Side-chain swaps in a minibinder against ribosomal protein uS8

The starting design is an 81-residue minibinder that lays its first helix and first strand against bacterial uS8, a protein of the small ribosomal subunit. All structures and outcomes here are computed predictions, untested by experiment.

Target sequence: MAHTDPIADMLTRIRNGAQRKKTSISFPASKLKLDVVRLLKEHGFVSSYEITEQDKKHTVTISLAMDGKRPVINGLDRISKPGQRSYVAVDELKHYRKRNHLTIISTSSGVMSTFQAIQNKTGGELICTIW

Starting design: GLSSDELVEFILSVMKELKIPKVVFDSNDPSKFILKNGDKTMTIRVLKDGLVVAEKDGKTVEEYIDIKDYEGIKELFEKVQ

Predicted complex (target, then binder):
């Protein structure tokens, strides 16, 4: 059976939905996915999201933020993969900053932007970047 | 304040305990969200000290309830309908 990467699957669904200018995009919920979606909303890439429950399964549905008829999201990339985890120490985080990019990192203190991780002086696993 | 993991666990737990099929996040405040069960709704805000407060018609209801007090939150949900 094919190996799964639920974060890569979520990012692909968001990317495809943005390309097709969908009003909403749905995927199975998880704690990490909800943390990513929260950060996307906080940074203006997602306008709203909801969690629905049916038969004890939770689904996340997001609405993309729009600038006119065009999604605010221009692109999304997976950084860390199940077979190739990308851990970055605090003193290396400055090398992953990009203008107009949101880079998301999973740390022992929670999931946050690399900007917040630098402020908190903590390293972690780079998850994805959005621009 | 509450960690993101604690907030997610609270949301999933309150959906289970109150049998709420839908939660909506549409505010700029990440600690504020809407519990929906059909036509019944309650907007709640989770405070840094672990208290829950409801909003009705854009105004805060005065009762403050511990996030671990699911019976209290359930009673509040029924009260604000």
């Amino acid at each position: 059976m094919a190996h799964t990467d639920p974060i890569a699957d979520m990012l692909t669904r968001i990317r495809n939905g943005a390309q097709r200018k969908k009003t909403s995009i749905s995927f199975p919920a998880s704690k990490l996915k909800l943390d990513v979606v929260r950060l996307l909303k906080e940074h203006g890439f997602v306008s709203s999201y909801e969690i629905t429950e049916q038969d004890k399964k939770h689904t996340v549905t997001i609405s993309l933020a729009m600038d006119g008829k065009r999604p605010v999201i221009n692109g999304l990339d997976r950084i860390s993969k199940p077979g190739q985890r990308s851990y970055v120490a605090v003193d290396e985080l400055k090398h992953y900053r990009k203008r107009n990019h949101l880079t998301i990192i999973s740390t022992s203190s929670g999931v946050m932007s690399t900007f917040q991780a630098i402020q908190n002086k903590t390293g972690g696993e780079l998850i994805c970047t959005i621009w | 304040g509450l960690s993101s993991d604690e907030l997610v666990e609270f949301i999933l737990s309150v959906m289970k305990e109150l049998k709420i099929p839908k939660v909506v996040f549409d505010s700029n405040d990440p600690s504020k969200f809407i519990l929906k069960n059909g036509d019944k709704t309650m907007t709640i805000r989770v405070l840094k000290d672990g208290l829950v407060v409801a909003e009705k018609d854009g105004k805060t209801v005065e009762e403050y309830i511990d996030i671990k007090d699911y019976e209290g939150i359930k009673e509040l949900f029924e009260k604000v309908q």

The binder's strand pairs with a target strand, with backbone hydrogen bonds from P21 (in the preceding loop), V23 and F25 to target E53, I51 and Y49, respectively. Just beyond, the backbone of S27 bonds to target K41. On the binder's helix, V8 rests against target K31 and L34, E9 forms a salt bridge with target K31, and D5 lies near the similarly charged target D35.

Each design is made from the template, the best binder so far, and compared with it. Swaps and unlabelled residues belong to the binder.

Design 1 makes the swap M15A in the first helix, where methionine touches target I51, T52 and H58. Predicted binding is much weaker, and the binder has no reliable placement. Alanine probably cannot fill the space between the helix and the target strand.

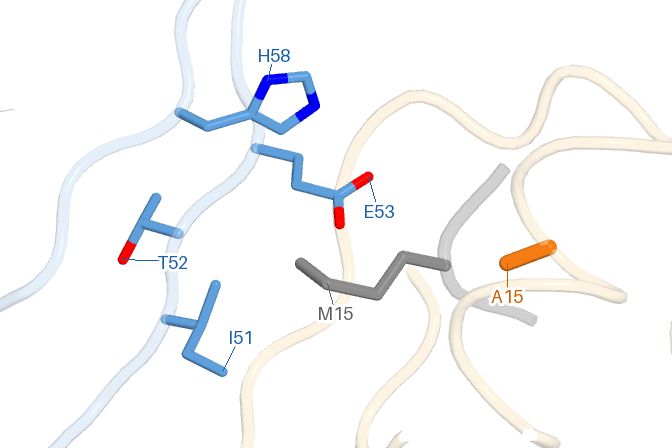
M15A beside target I51, T52, E53 and H58, with the old side chain gray, the new one orange and target residues blue. In every panel, a dashed line is a polar contact in that particular model; the text goes by what most predictions agree on, which may be fewer bonds.

Design 2 combines L12Y, M15Y and F25N. On the helix, L12 touches target H58 and M15 meets target I51, T52 and H58, while on the strand F25 lies against target Y49 and I51. The set is computed to be strongly unfavorable, leaving the pose uncertain. The tyrosines may crowd the interface, or asparagine may leave a nonpolar patch uncovered.

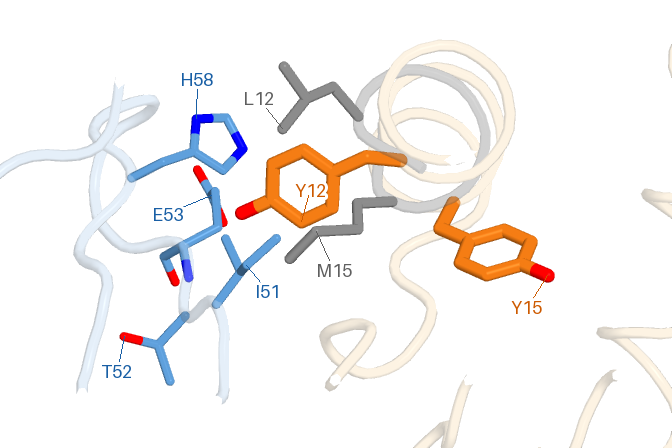
M15Y and L12Y, overlaid on the template's pose, with target I51, T52 and H58.

Design 3 carries P21M, at the loop residue whose backbone bonds to target E53. Predicted binding weakens sharply, and no dependable complex emerges. Proline restricts backbone rotation, so it may hold the entrance to the strand in a shape suited to pairing.

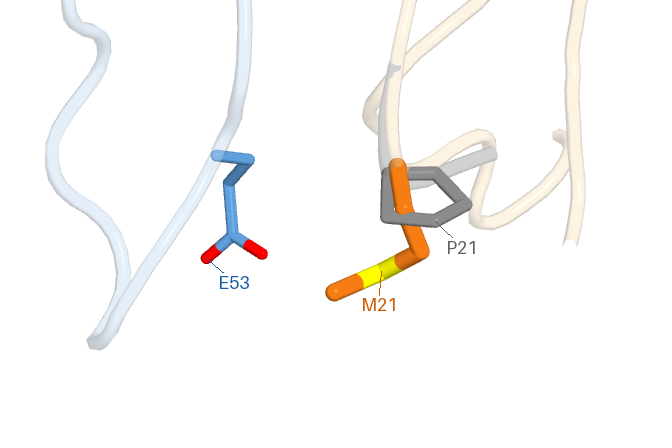
P21M beside target E53.

Design 4 introduces S4A near the start of the helix, where serine hydrogen-bonds to target D35. The swap is computed to be favorable, and this design becomes the template. A4 now rests against target R38, while L12 loses its contact with target H58 and K22 keeps its salt bridge to target E50 without the close packing. Alanine favors helices and can meet the nonpolar part of an arginine side chain, which may outweigh the lost hydrogen bond.

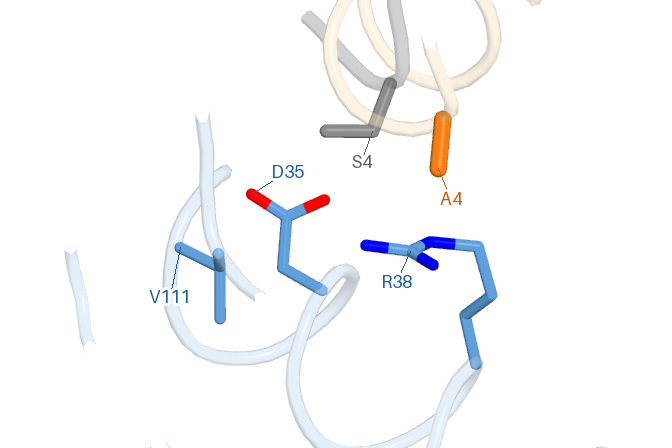
S4A with target D35, R38 and V111.

Design 5 makes V24A on the strand, where valine only grazes target Y49 and E50. The result is much weaker predicted binding, without a settled pose. Such light contacts hardly explain the loss; valine's preference for strand geometry may matter more.

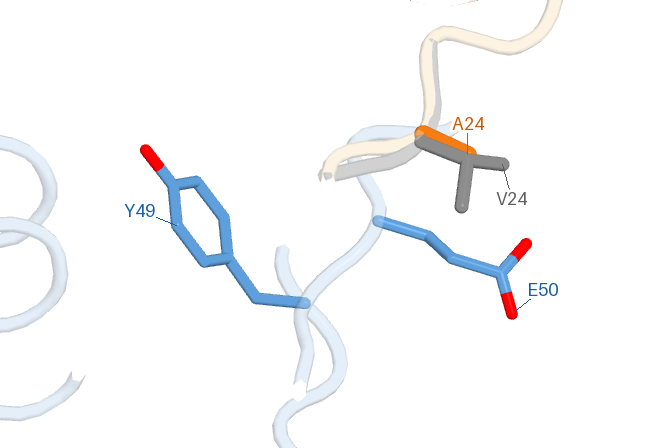
V24A beside target Y49 and E50.

Design 6 joins D5T, V8I and K22V. In this template D5 forms a salt bridge with target K31, near target D35 and touching target G110. V8 meets target K31 and L34, and K22 pairs with target E50 while touching target T52. Together the swaps are computed to be highly unfavorable, and the binder cannot be placed reliably. Lost charge pairing is a possible cause, though no swap is isolated.

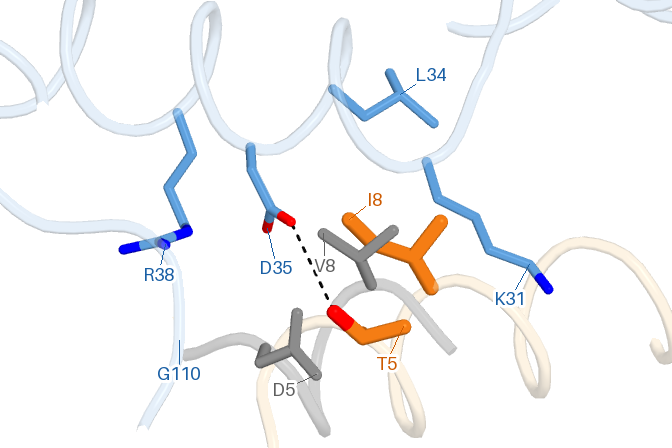
V8I and D5T among target K31, L34, D35, R38 and G110.

Design 7 takes K22V alone, replacing the lysine that reaches target E50 and T52. Predicted binding is far weaker, with no clear pose. In this template the lysine appears important, perhaps because its charge helps align the paired strands.

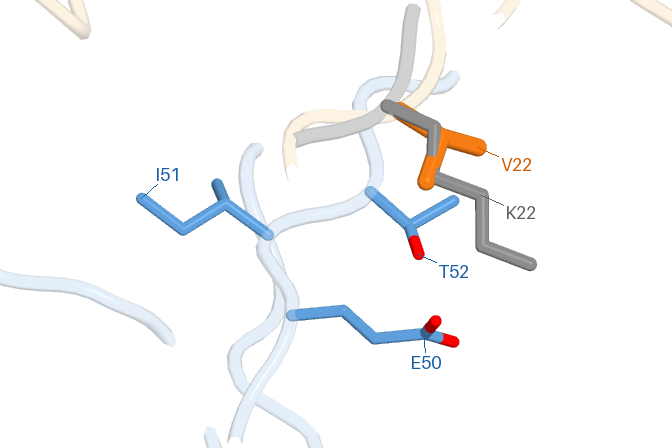
K22V with target E50, I51 and T52.

Design 8 contains A4D, L12V and P21N. A4 touches target R38, L12 now touches target L34, and P21 bonds to the backbone of target E53. The combination is computed to be very unfavorable, and its contacts are unresolved. Losing proline may hurt as in design 3, but aspartate could also repel target D35, and valine has less reach than leucine.

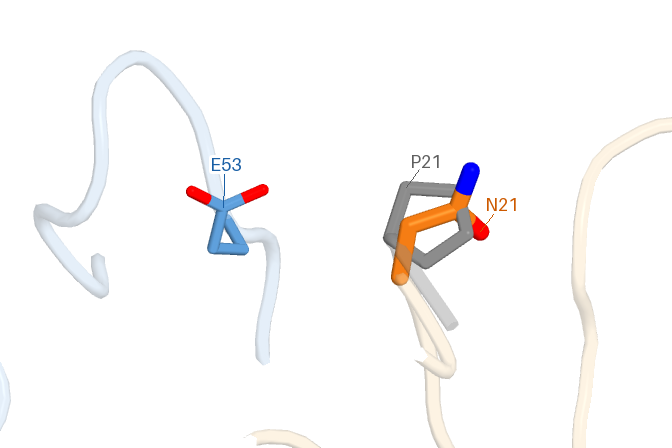
P21N near target E53, overlaid on the template's pose.

Design 9 brings together V8I, D66K and V80I. V8 touches target K31 and L34, whereas D66 in a loop and V80 in the second helix have no persistent target contact. Predicted binding is stronger, and all three swaps join S4A in the template. I8 keeps the same partners, and K66 and I80 still make no lasting contact. The larger isoleucine may fill the interface better, but effects of the other swaps on overall charge or folding cannot be excluded.

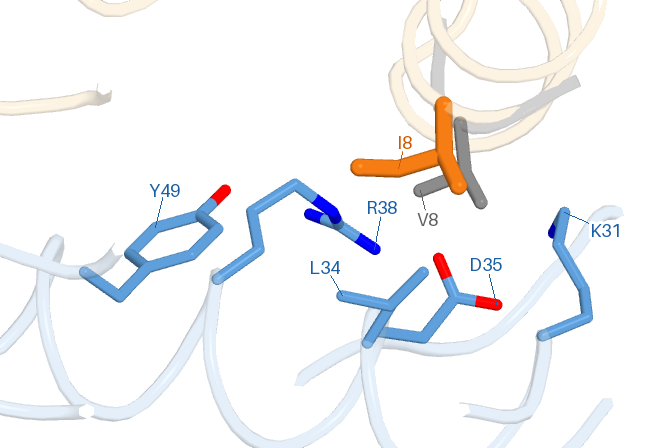
V8I among target K31, L34, D35, R38 and Y49.

Design 10 makes K56Q at a loop position with no regular target contact. Predicted binding is essentially unchanged, and the template stays. Glutamine also finds no partner, which probably explains why losing this charge matters little.

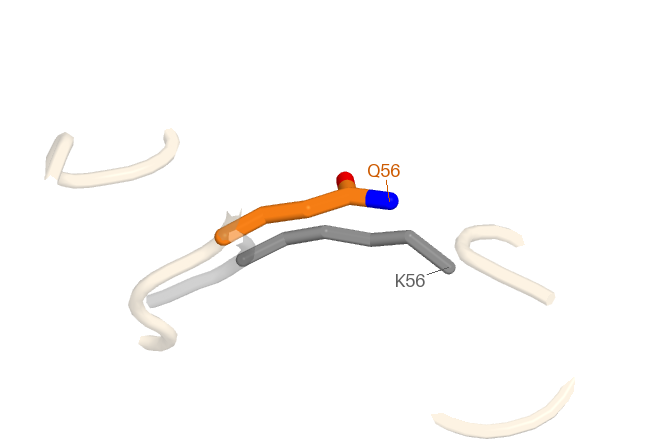
K56Q, with no target residue near enough to be drawn.

Design 11 combines D5T, K22V and I34T. D5 and K22 form salt bridges with target K31 and E50, respectively, while binder I34, on the second strand, has no consistent target contact. The set is computed to be about neutral and is not carried forward. T5 and V22 only brush the target, T34 stays out of contact, and E9 gains a salt bridge with target K31.

That bridge, along with less repulsion from target D35, may offset the losses. The K22 bridge is evidently dispensable here, despite design 7. This sequence differs from design 6 only by I34T, D66K and V80I, so direct contacts do not explain their different fates.

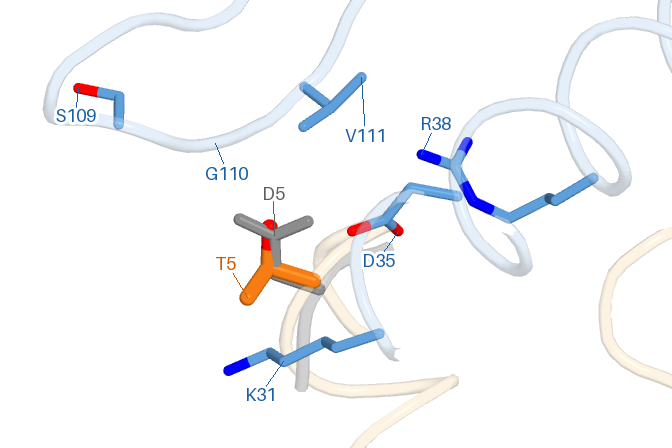
D5T with target K31, D35, G110 and V111.

Design 12 carries I8Q, D26E and S27Q. I8 lies against target K31 and L34; in the loop after the strand, D26 skims target K41, S47 and S48, and the S27 backbone bonds to target K41. Predicted binding is much weaker, and the placement is uncertain. Polar glutamine may suit the surface of target L34 poorly, although the loop swaps could also contribute.

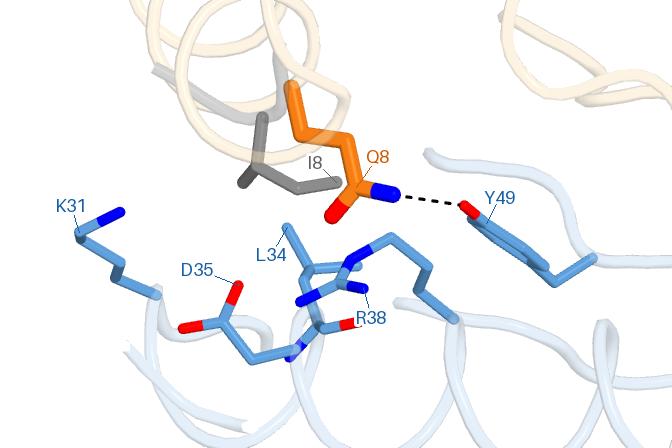
I8Q among target K31, L34, D35, R38 and Y49.

Design 13 places V23R in the strand, where valine's backbone pairs with target I51. This swap is computed to be strongly unfavorable and yields no trustworthy pose. Arginine could in principle make the same backbone bond, so its long, charged side chain probably disturbs the packing that supports the strand.

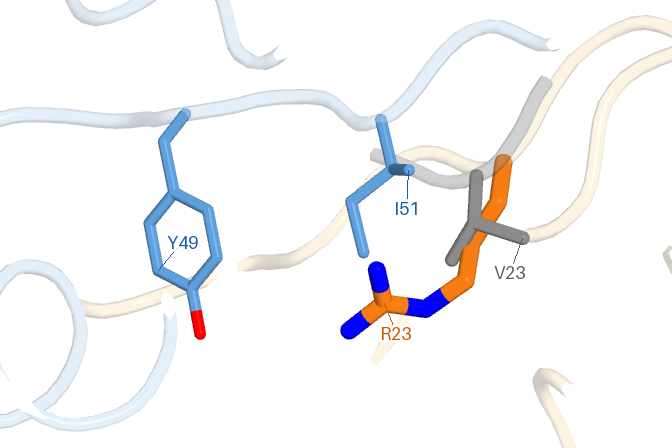
V23R, overlaid on the template's pose, with target Y49 and I51.

Design 14 groups I8V, P21E and K22E. I8 touches target K31 and L34, P21 bonds to target E53, and K22 pairs with target E50. Predicted binding falls steeply, with no well-defined complex. The new glutamates may be repelled by the acidic target strand, while losing proline and shortening residue 8 may add to the cost.

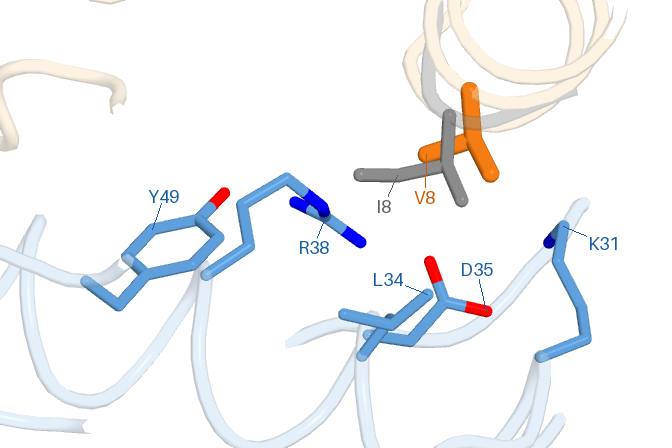
I8V, overlaid on the template's pose, near target K31, L34 and Y49.

Design 15 makes L12E, V24I and F25V. L12 contacts target L34, V24 contacts target E50, and F25 covers target Y49 and I51. These swaps are computed to be very unfavorable, and the new contacts cannot be assigned. A charge beside target L34 and the missing aromatic ring are both plausible causes.

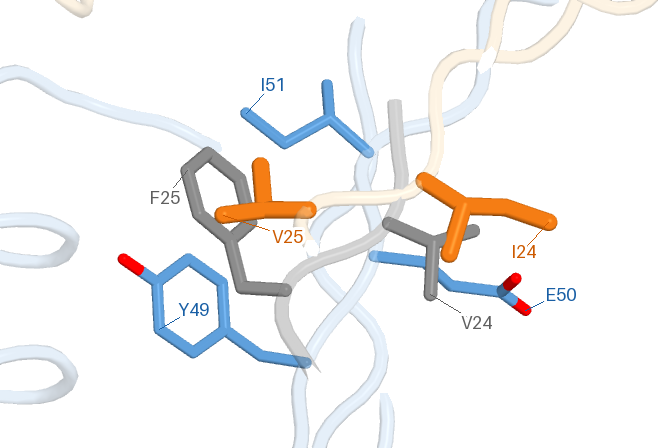
F25V and V24I beside target Y49, E50 and I51.

Design 16 introduces D5W, I8E and N28Y. D5 pairs with target K31, I8 meets target K31 and L34, and loop residue N28 lightly contacts target K41. Much weaker binding is predicted, without a reliable pose. Glutamate may put a charge into a nonpolar contact near target D35, and the bulky rings may not fit.

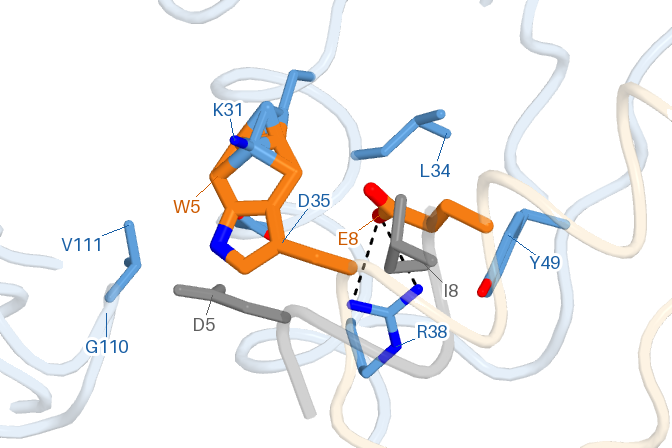
D5W and I8E among target K31, L34, D35, R38 and G110.

Design 17 combines A4G, V23M and F25R. A4 touches target R38, while V23 and F25 pair with the backbone of target I51 and Y49, whose side chains also meet the F25 ring. The outcome is computed to be highly unfavorable, with the binder's position unresolved. Glycine may loosen the helix, and the other swaps may disrupt nonpolar packing along the strand.

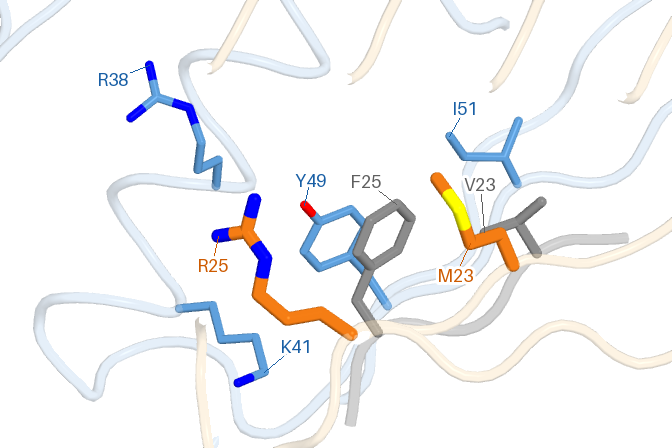
F25R and V23M, overlaid on the template's pose, with target R38, K41, Y49 and I51.

Design 18 contains I8A, P21L and K22I, changing the residues that meet target K31 and L34, target E53, and target E50 and T52, respectively. Predicted binding is far weaker, and no pose is dependable. A gap at position 8, a freer loop and the missing salt bridge could each play a part.

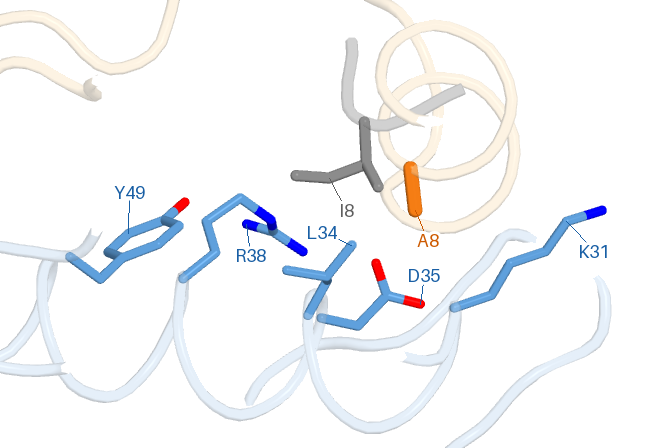
I8A among target K31, L34, D35, R38 and Y49.

Design 19 makes V23E at the strand residue that pairs with target I51. The swap is computed to be strongly unfavorable, leaving no clear binding arrangement. Since arginine fares similarly, the likely problem is the loss of a compact, nonpolar, strand-favoring residue, whatever the sign of the new charge.

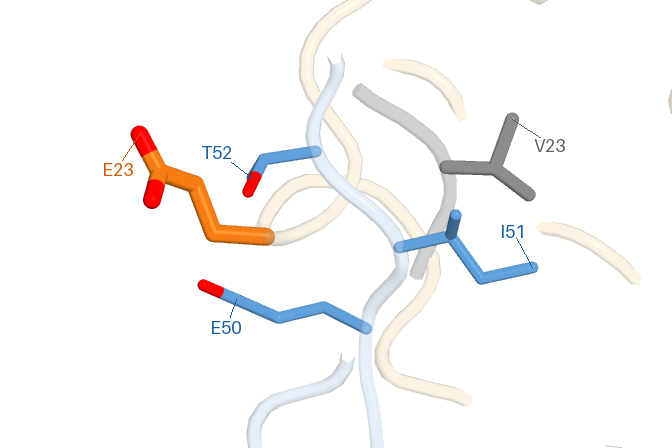
V23E, overlaid on the template's pose, with target E50, I51 and T52.

The best overall is design 9, which carries S4A, V8I, D66K and V80I. Its predicted binding is much stronger than that of the starting design, and its interface is modelled with confidence.

Final design: GLSADELIEFILSVMKELKIPKVVFDSNDPSKFILKNGDKTMTIRVLKDGLVVAEKDGKTVEEYIKIKDYEGIKELFEKIQ

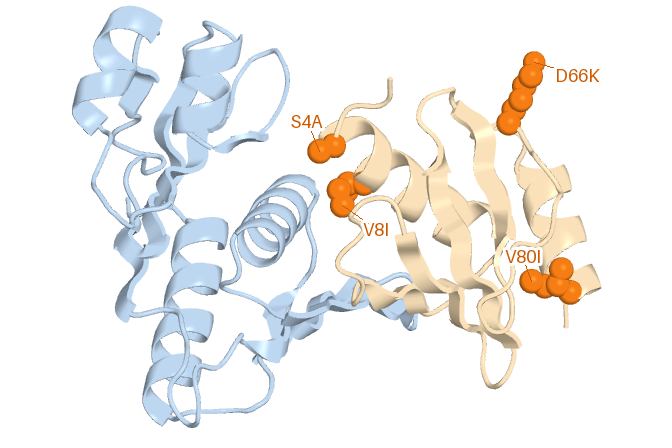
The whole final complex, with the target pale blue, the binder pale orange and side chains that differ from the start as orange spheres.

Against uS8, the predictions favor a binder strand that pairs with the target backbone from Y49 to E53. They prefer proline at binder position 21 and valine at 23 and 24, where every single swap tried is costly. Phenylalanine at 25 covers target Y49 and I51, although it is changed only alongside other residues. Lysine at 22 suits target E50, but valine is tolerated in one combination.

On the helix, the predictions favor alanine at 4 against target R38 and a long nonpolar methionine at 15 against target I51 and H58. Combined swaps suggest keeping isoleucine at 8 and leucine at 12 against target L34, and an acidic residue at 5 or 9 to pair with target K31. The changes to avoid, by these predictions, are charge at 23, trimming 15 or 24 to alanine, replacing the proline and, less certainly, polar side chains at 8, 12 or 25.